# Fitting a minibinder to a MarR-family regulator

How does a small helical protein hold a surface that mixes oily side chains, polar backbone and charges of both signs? Covering the oily parts releases water, but any polar group buried along the way needs a new partner. That is the problem posed by our target, a putative MarR-family transcriptional regulator from Pseudomonadota.

Target sequence: MSRHKLRQEDLEHYRKHNLGQSLIEVARHFQRHAMEGFIAEGHADLQTSHQAVLTHLSLSGSRLTDLAKRAAMTKQAMGQLVDEVEALGYVERVPDPTDRRAKLVRFTDKGCELMKAGTKVGTSIHQHYTRIIGERKMERLRALLGELYERIRAEESGRATRK

Starting binder, 93 residues: SKLFKELIKLLPKPSTDKEIKEFLKVLYKLAKEAKKKYPDMDEEKAKRNLKRYVYEFAKRDPDALKSFIYMQIDFFGNSEYFYEDLRKLAKMP

The predicted pose of the binder on its target:
Amino acid sequence: MSRHKLRQEDLEHYRKHNLGQSLIEVARHFQRHAMEGFIAEGHADLQTSHQAVLTHLSLSGSRLTDLAKRAAMTKQAMGQLVDEVEALGYVERVPDPTDRRAKLVRFTDKGCELMKAGTKVGTSIHQHYTRIIGERKMERLRALLGELYERIRAEESGRATRK
Amino acid sequence: SKLFKELIKLLPKPSTDKEIKEFLKVLYKLAKEAKKKYPDMDEEKAKRNLKRYVYEFAKRDPDALKSFIYMQIDFFGNSEYFYEDLRKLAKMP
Repeated sequence: MSRHKLRQEDLEHYRKHNLGQSLIEVARHFQRHAMEGFIAEGHADLQTSHQAVLTHLSLSGSRLTDLAKRAAMTKQAMGQLVDEVEALGYVERVPDPTDRRAKLVRFTDKGCELMKAGTKVGTSIHQHYTRIIGERKMERLRALLGELYERIRAEESGRATRK
Repeated sequence: SKLFKELIKLLPKPSTDKEIKEFLKVLYKLAKEAKKKYPDMDEEKAKRNLKRYVYEFAKRDPDALKSFIYMQIDFFGNSEYFYEDLRKLAKMP
């Protein structure tokens, strides 16, 4: 037991002051519970790598090149993921009405069911974390993570704005 | 933008014509913000295409539309990509 309460307090202090470890562990917790939720909703065929396709689709559908850019992948690598997700039935390729030689990737009906499952899963995890740290802290955490993410992306693009 | 928070508040509701119009009103304000970010964007065409897609989704599966917006804006933190998507929507026929 006491080997020790002080050593457990030292480990707790380390975890609180190690940003990288905290980010990794919370992300792993989120990802594990999300996958369990998708399985419970009937989507056991989905893999974590497929999120790169599903999270970057636009409302009107997306070109493969746009998906690859948003996911920081080559067109070839994204094409393989899109092929997998299409074979699972979550997305389809349709002609791009702005350029008939191009295709848009968009959600199928099965993809729409997956999106609804994702909302349920995400809401459940968000509510769980809210019970742990309270609504005010959870809202602030989400806002700060979103701001950090957007600023990192802007920095990596090397362009704040073209205008 | 606090318009994304307004949109998230409407997510459980837009299944009646009145609720769909309220949802669209917020989306139209986001299109105006996208125009400020992308001055070459055709704002009126973006609004027309938004209306078409929202009503198509609302007829087919209003919960899928709600889930898409929630996942793109709140769950995945892709709000800046939403402005880019509005710009692309302005180019659709």

All structures and binding effects here are computed, and only experiments could confirm them. Each mutant is made from the running best and replaces it only if predicted to bind better. Mutations are always in the binder.

## 1. Q72→V + F76→H + M92→E

Q72, in helix 4, hydrogen-bonds to the backbone of target T55. F76 packs against that threonine, and M92, in the tail, against target P97. Is this mutant predicted to bind more strongly?

Result: No, it appears to bind more weakly. H76 meets target H56 and E92 meets P97 and T98, but V72 finds no steady partner. Binder N78 also loses its bond to T55, so poorer backbone pairing may contribute.

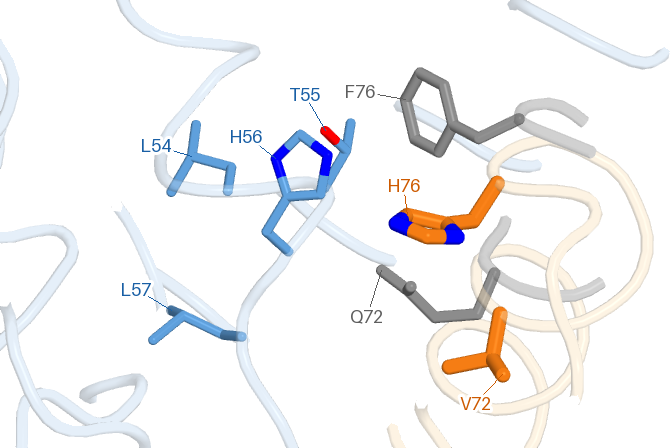
F76→H and Q72→V near target T55, H56 and L57, with old side chains gray, new ones orange and target residues blue. Here and below, any dashes link polar atoms that lie close in one sampled model; the text follows the consensus of the predictions, so the two can differ.

## 2. D63→S + Q72→H + S79→E

D63 rests against target K116, Q72 bonds to the target's backbone, and S79 grazes target E150. Could these mutations boost predicted binding?

Result: No, they likely reduce it. S63 keeps its contact and E79 has no lasting one. Histidine can donate a hydrogen bond, yet H72 only brushes target T55 and L57, perhaps because its ring cannot adopt the right geometry.

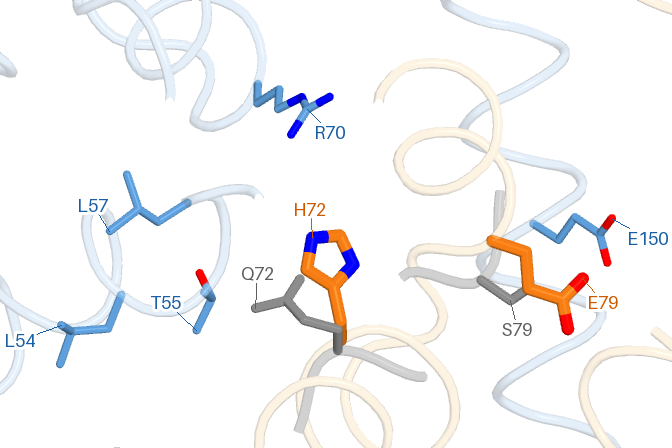
Q72→H and S79→E with target T55, L57 and E150.

## 3. Y53→S + D85→N + K91→R

Y53, in helix 3, lies against target S60. In helix 5, D85 touches target S58 and forms a salt bridge with R70, while K91 skims target T98. True or false: this mutant is expected to bind less tightly than the running best.

Result: True, much less tightly. S53 hydrogen-bonds to S60, N85 hydrogen-bonds to R70, and R91 remains peripheral. These bonds may be poor substitutes for an aromatic surface and a charge pair.

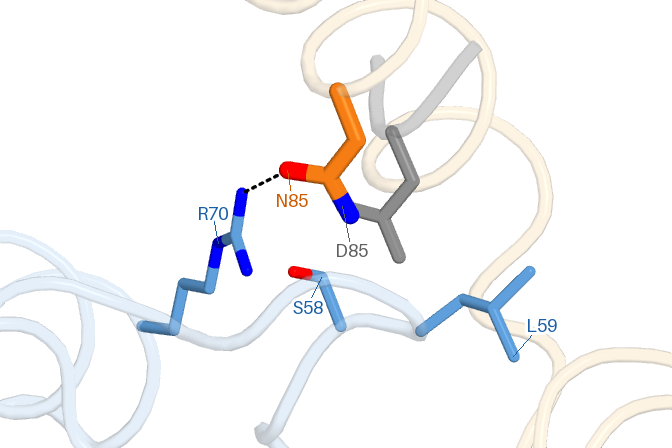
D85→N beside target S58, L59 and R70.

## 4. Y81→H

Y81, in helix 5, packs against target H56, R70 and R153, and hydrogen-bonds to R153. Does the modelled binder bind better with histidine here?

Result: No, about the same. H81 still packs against R70 and bonds to R153, and its backbone now bonds to R70. A smaller polar ring seems able to do much of tyrosine's job.

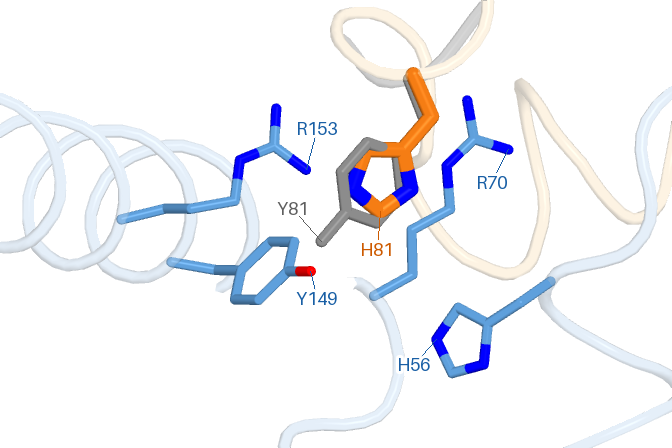
Y81→H among target H56, R70, Y149 and R153.

## 5. Q72→I

The glutamine that bonds to the backbone of target T55 now changes alone. Is the design predicted to be a worse binder afterward?

Result: Yes, it is expected to bind worse. I72 merely grazes target L57. A hydrocarbon side chain cannot hydrogen-bond, which probably leaves the target's backbone short of a partner.

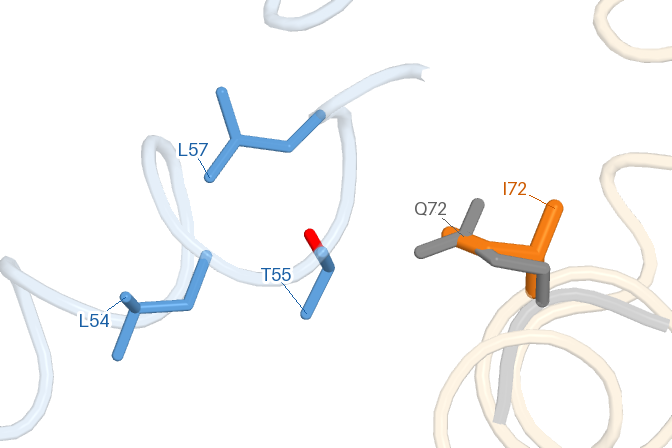
Q72→I near target L54, T55 and L57.

## 6. F68→I + G77→L + P93→Y

F68, in helix 4, nestles among target L57, S58, L59 and F107. Loop residue G77 scarcely reaches target Y149, and terminal P93 touches target P97. True or false: in the model, this mutant no longer binds as well as the running best.

Result: True, it is predicted to bind less well. L77 gains target G146 and Y149, and Y93 keeps P97. I68 touches F107 and M115 but leaves the target's 57–59 loop, and binder Q72 loses its backbone bond. Isoleucine may be too short to span this patch.

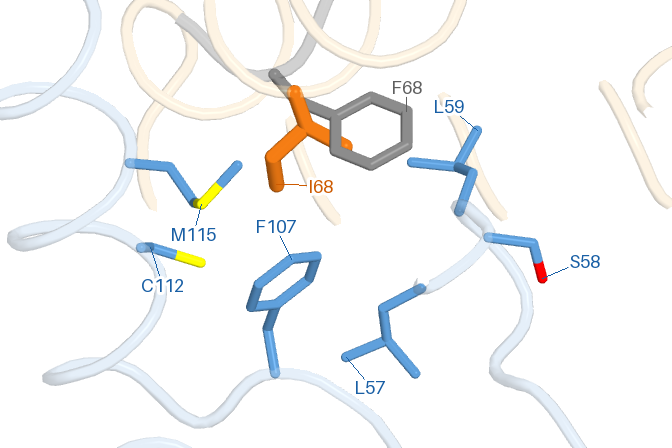
F68→I with target L57, S58, L59, F107 and M115.

## 7. F57→M + S79→I + Y81→V

F57, in helix 3, covers target L59 and C112. S79 grazes target E150, and Y81 lies against target H56, R70 and R153. Is this variant predicted to bind more strongly?

Result: No, binding appears weaker. M57 hardly reaches C112, I79 has no steady contact, and V81 packs against target S58 and R70. Binder D85 trades its R70 salt bridge for a hydrogen bond to target S60. Either that trade or the lost rings could be responsible.

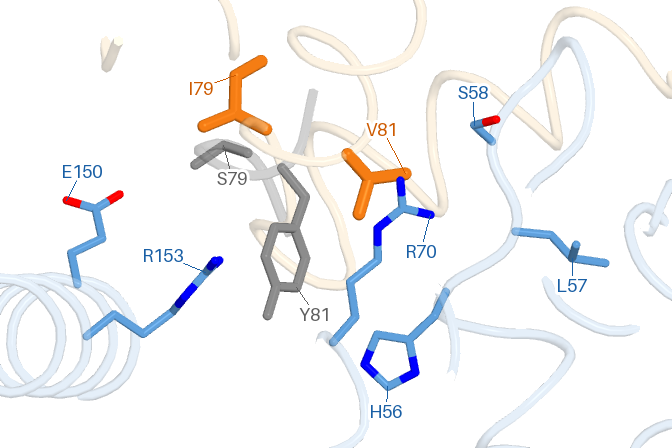
Y81→V and S79→I near target H56, S58, R70, E150 and R153.

## 8. F57→W

The phenylalanine covering target L59 and C112 becomes tryptophan. Could this boost predicted binding?

Result: Yes, it likely does, and this mutant becomes the running best. W57 keeps both partners and adds target M115, although binder F75 slips off target G122. The larger ring probably buries more of this hydrophobic patch.

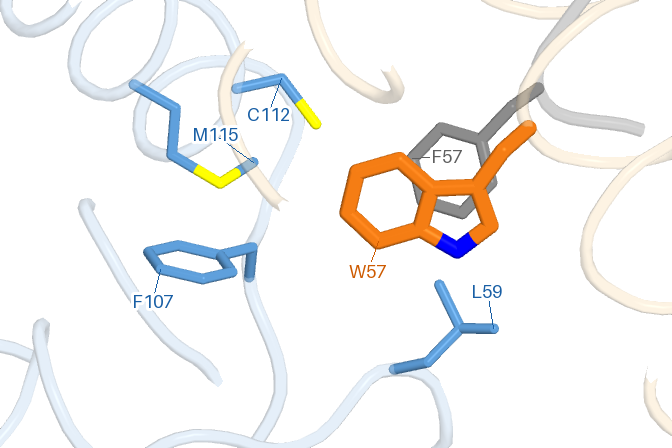
F57→W beside target L59, F107, C112 and M115.

## 9. Y53→K + R60→F + M71→R

Y53 packs against target L59 and S60, R60 pairs with target D109, and M71, in helix 4, lies against target M115 and G118. True or false: this mutant is expected to bind less tightly than the running best.

Result: True, far less tightly. No reliable bound arrangement emerges, so new contacts cannot be read. Removing a salt bridge and putting charges on oily surfaces are both plausible causes.

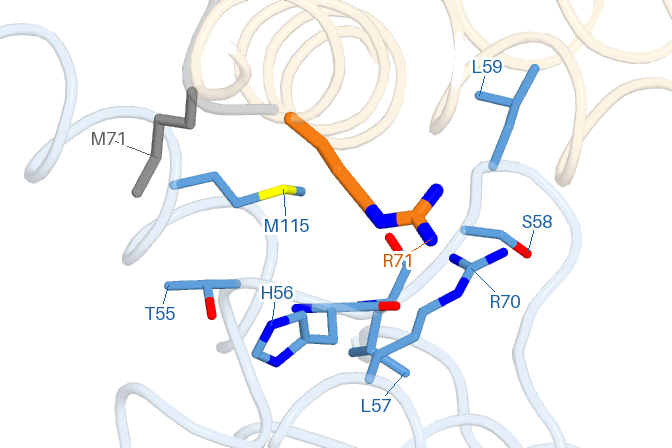
M71→R, overlaid on the earlier design's pose, with target residues including T55, L57 and M115.

## 10. Q72→K + Y81→E + K88→Y

In the running best, Q72 bonds to the backbone of target T55 and L57, and Y81 contacts target R70 and R153. K88, in helix 5, pairs with target D66 but sits near the like-charged R70. Does the modelled binder bind better with these mutations?

Result: Yes, better, and all three are carried forward. K72 bonds to the backbone of target H56 and L57, despite lying near R70. E81 hydrogen-bonds to H56 and, through its backbone, to R70. Y88 bonds to target D96 and packs against T98 and L104. Lysine's donor group, a better charge balance around R70 and new aromatic packing could each help, but their shares cannot be separated.

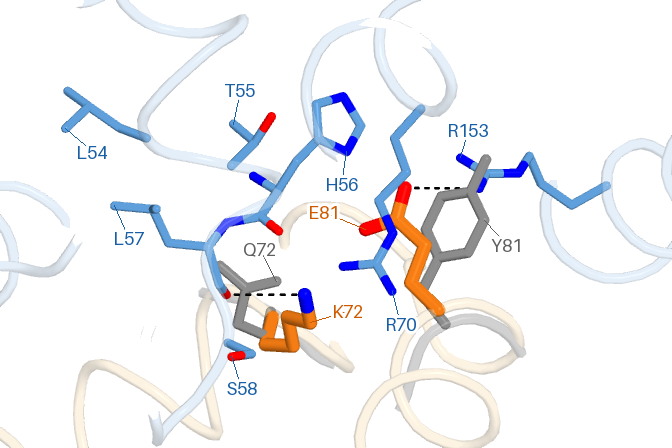
Y81→E and Q72→K with target T55, H56, L57, R70 and R153.

## 11. D63→K + S67→P + F76→M

Along helix 4, D63 touches target K116 and F76 touches target T55. S67 fits against target M115 and K116 while hydrogen-bonding to T119. Is this mutant predicted to be a worse binder?

Result: Yes, it is expected to be far worse. M76 keeps T55, but K63 barely meets K116, and P67 packs against K116 and T119 without the hydrogen bond. Proline may distort the helix, and the two lysines may repel.

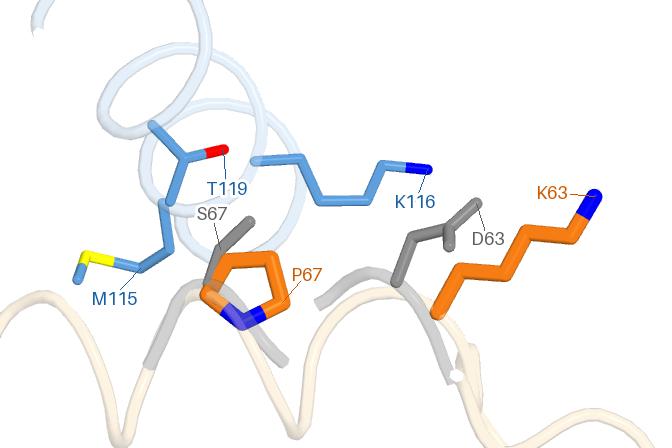
S67→P and D63→K facing target M115, K116 and T119.

## 12. D61→E + F68→L + F75→T

Loop residue D61 forms a salt bridge with target K116, close to E113. F68 spans the target's 57–59 loop, F107 and M115, and F75 touches target F30. True or false: this mutant is no longer predicted to bind as well as the running best.

Result: True, and the predicted loss is large. E61 touches target C112 but drops the salt bridge and stays near the like-charged E113. L68 retains only L59, and T75 has no steady partner. Shrinking two aromatic residues probably leaves the interface underfilled.

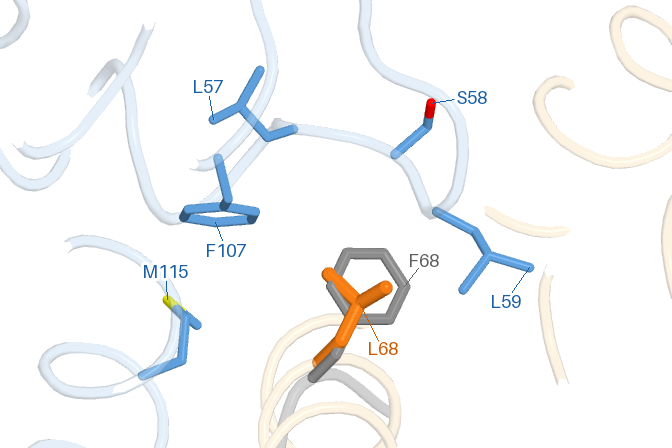
F68→L among target L57, S58, L59, F107 and M115.

## 13. S67→N + K72→S + E80→D

S67 hydrogen-bonds to target T119, K72 bonds to the backbone of target H56 and L57, and E80 has no regular partner. Is this variant predicted to bind more strongly?

Result: No, it appears to bind more weakly. N67 preserves the T119 bond and D80 brushes target R153, while S72 makes no lasting contact. Serine is polar but probably too short to reach the backbone.

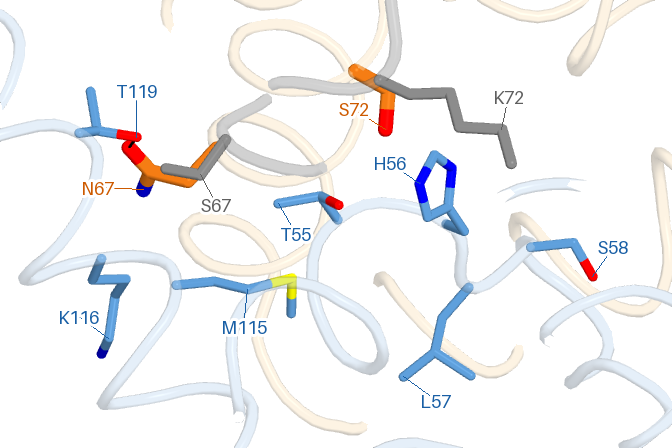
S67→N and K72→S with target H56, L57, K116 and T119.

## 14. K72→L

K72 bonds to the target's backbone while sitting close to the positive target R70. Could an uncharged leucine boost predicted binding?

Result: No, it likely reduces binding. L72 finds no steady partner, and binder N78 loses its bond to target T55. As with isoleucine, the missing hydrogen bonds are the likely cost, here outweighing any relief from repulsion.

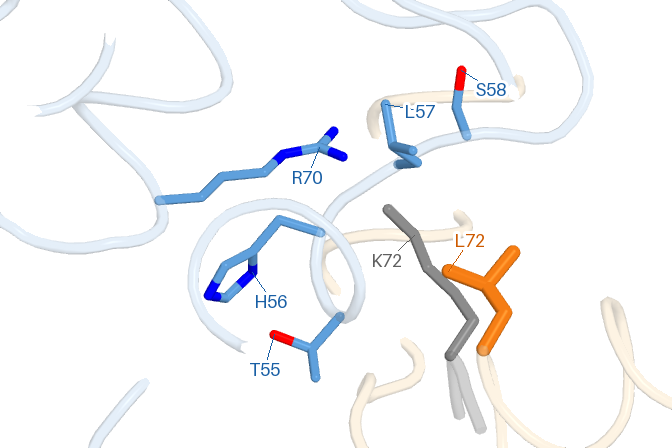
K72→L near target T55, H56, L57 and R70.

## 15. Y53→T + M71→E + E81→A

Y53 covers target L59 and S60, M71 packs against target M115 and G118, and E81 engages target H56 and R70. True or false: this mutant is expected to bind less tightly than the running best.

Result: True, by a wide margin. T53 keeps only L59, E71 swaps its packing for a hydrogen bond to target T119, and A81 has no steady contact. Placing a carboxylate in an oily spot may be costly, though all three positions give something up.

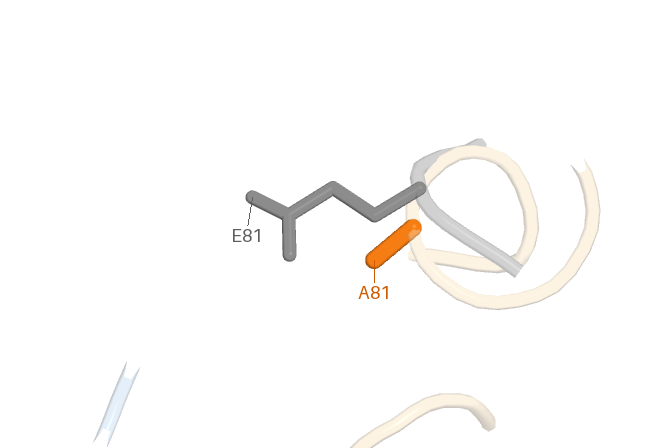
E81→A, with the old binder overlaid on the new pose and no target residue near enough to draw.

## 16. Y70→Q

Y70, in helix 4, leans against target T119. Does the modelled binder bind better with glutamine here?

Result: No, about the same. Q70 only grazes T119, while binder M71 and F75 shift toward target T55. The ring seems dispensable, or the rearrangement makes up for it.

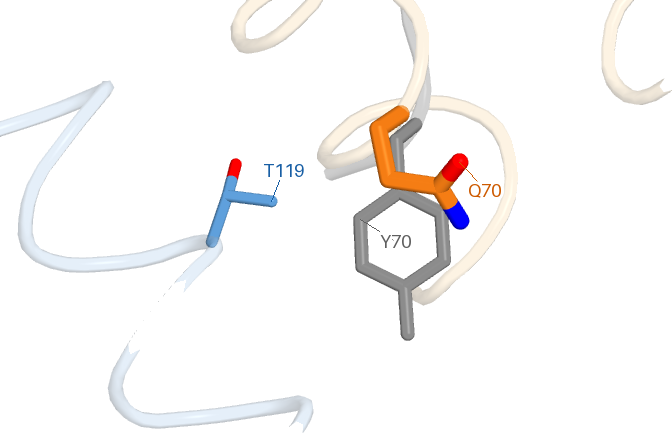
Y70→Q beside target T119.

## 17. F75→W + E81→R + M92→R

F75 touches target F30, E81 engages target H56 and R70, and M92 rests on target S60, P97 and T98. Is this mutant predicted to be a worse binder?

Result: No, it appears comparable, so the running best stands. W75 skims target H126 and R142, and R81 sits near the like-charged target R153. R92, though close to target R63, pairs with D96 and packs against L104. Those gains may offset the losses, but the contacts do not settle it.

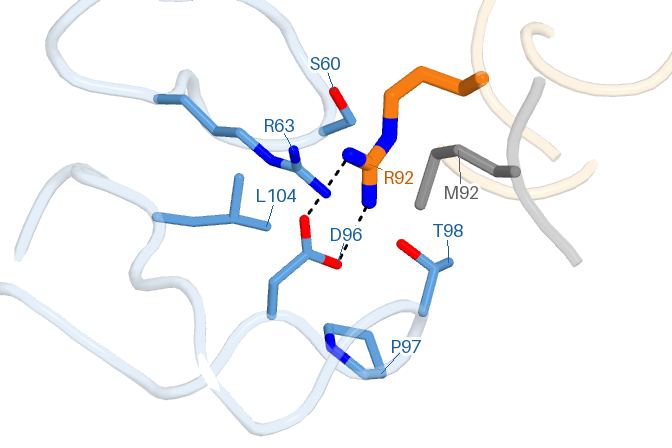
M92→R among target R63, D96, P97, T98 and L104.

## What this target wants

The best design comes from mutant 10 and carries F57→W + Q72→K + Y81→E + K88→Y. It is predicted to bind far better than the start, with a confidently modelled interface.

Final sequence: SKLFKELIKLLPKPSTDKEIKEFLKVLYKLAKEAKKKYPDMDEEKAKRNLKRYVYEWAKRDPDALKSFIYMKIDFFGNSEEFYEDLRYLAKMP

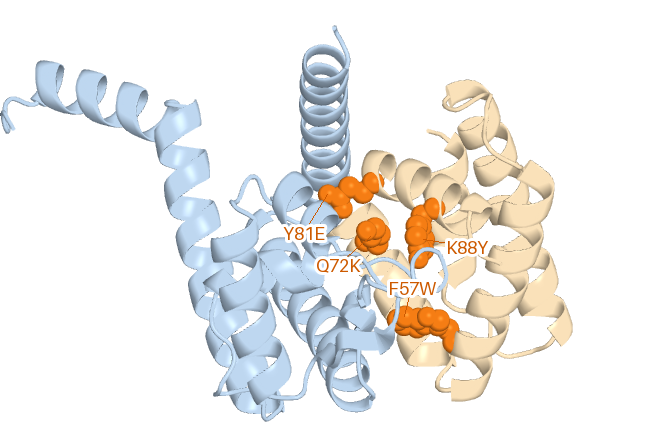
The final complex, with the target pale blue, the binder pale orange and side chains that differ from the start as orange spheres.

The predictions favor large hydrophobic residues over the target's L59, F107 and M115. Tryptophan at binder position 57 has the most direct support. Evidence for keeping Y53, F68 and M71 comes from combined mutations.

They also favor a long, flexible hydrogen-bond donor at binder position 72, such as lysine or glutamine, that reaches the backbone of target residues 55–57. Around this core, the best design pairs binder R60 with target D109, D61 with K116, D74 with R142, and E84 and D85 with R70. Binder S67 bonds to target T119, and Y88 to D96. Position 70 accepts glutamine, and position 81 appears to accept varied polar side chains.

The clearest thing to avoid is an aliphatic residue at 72. Smaller side chains at 53 or 68, a charge at 71, proline at 67 and loss of the D85 salt bridge also appear only in designs predicted to bind worse, though none is tested alone.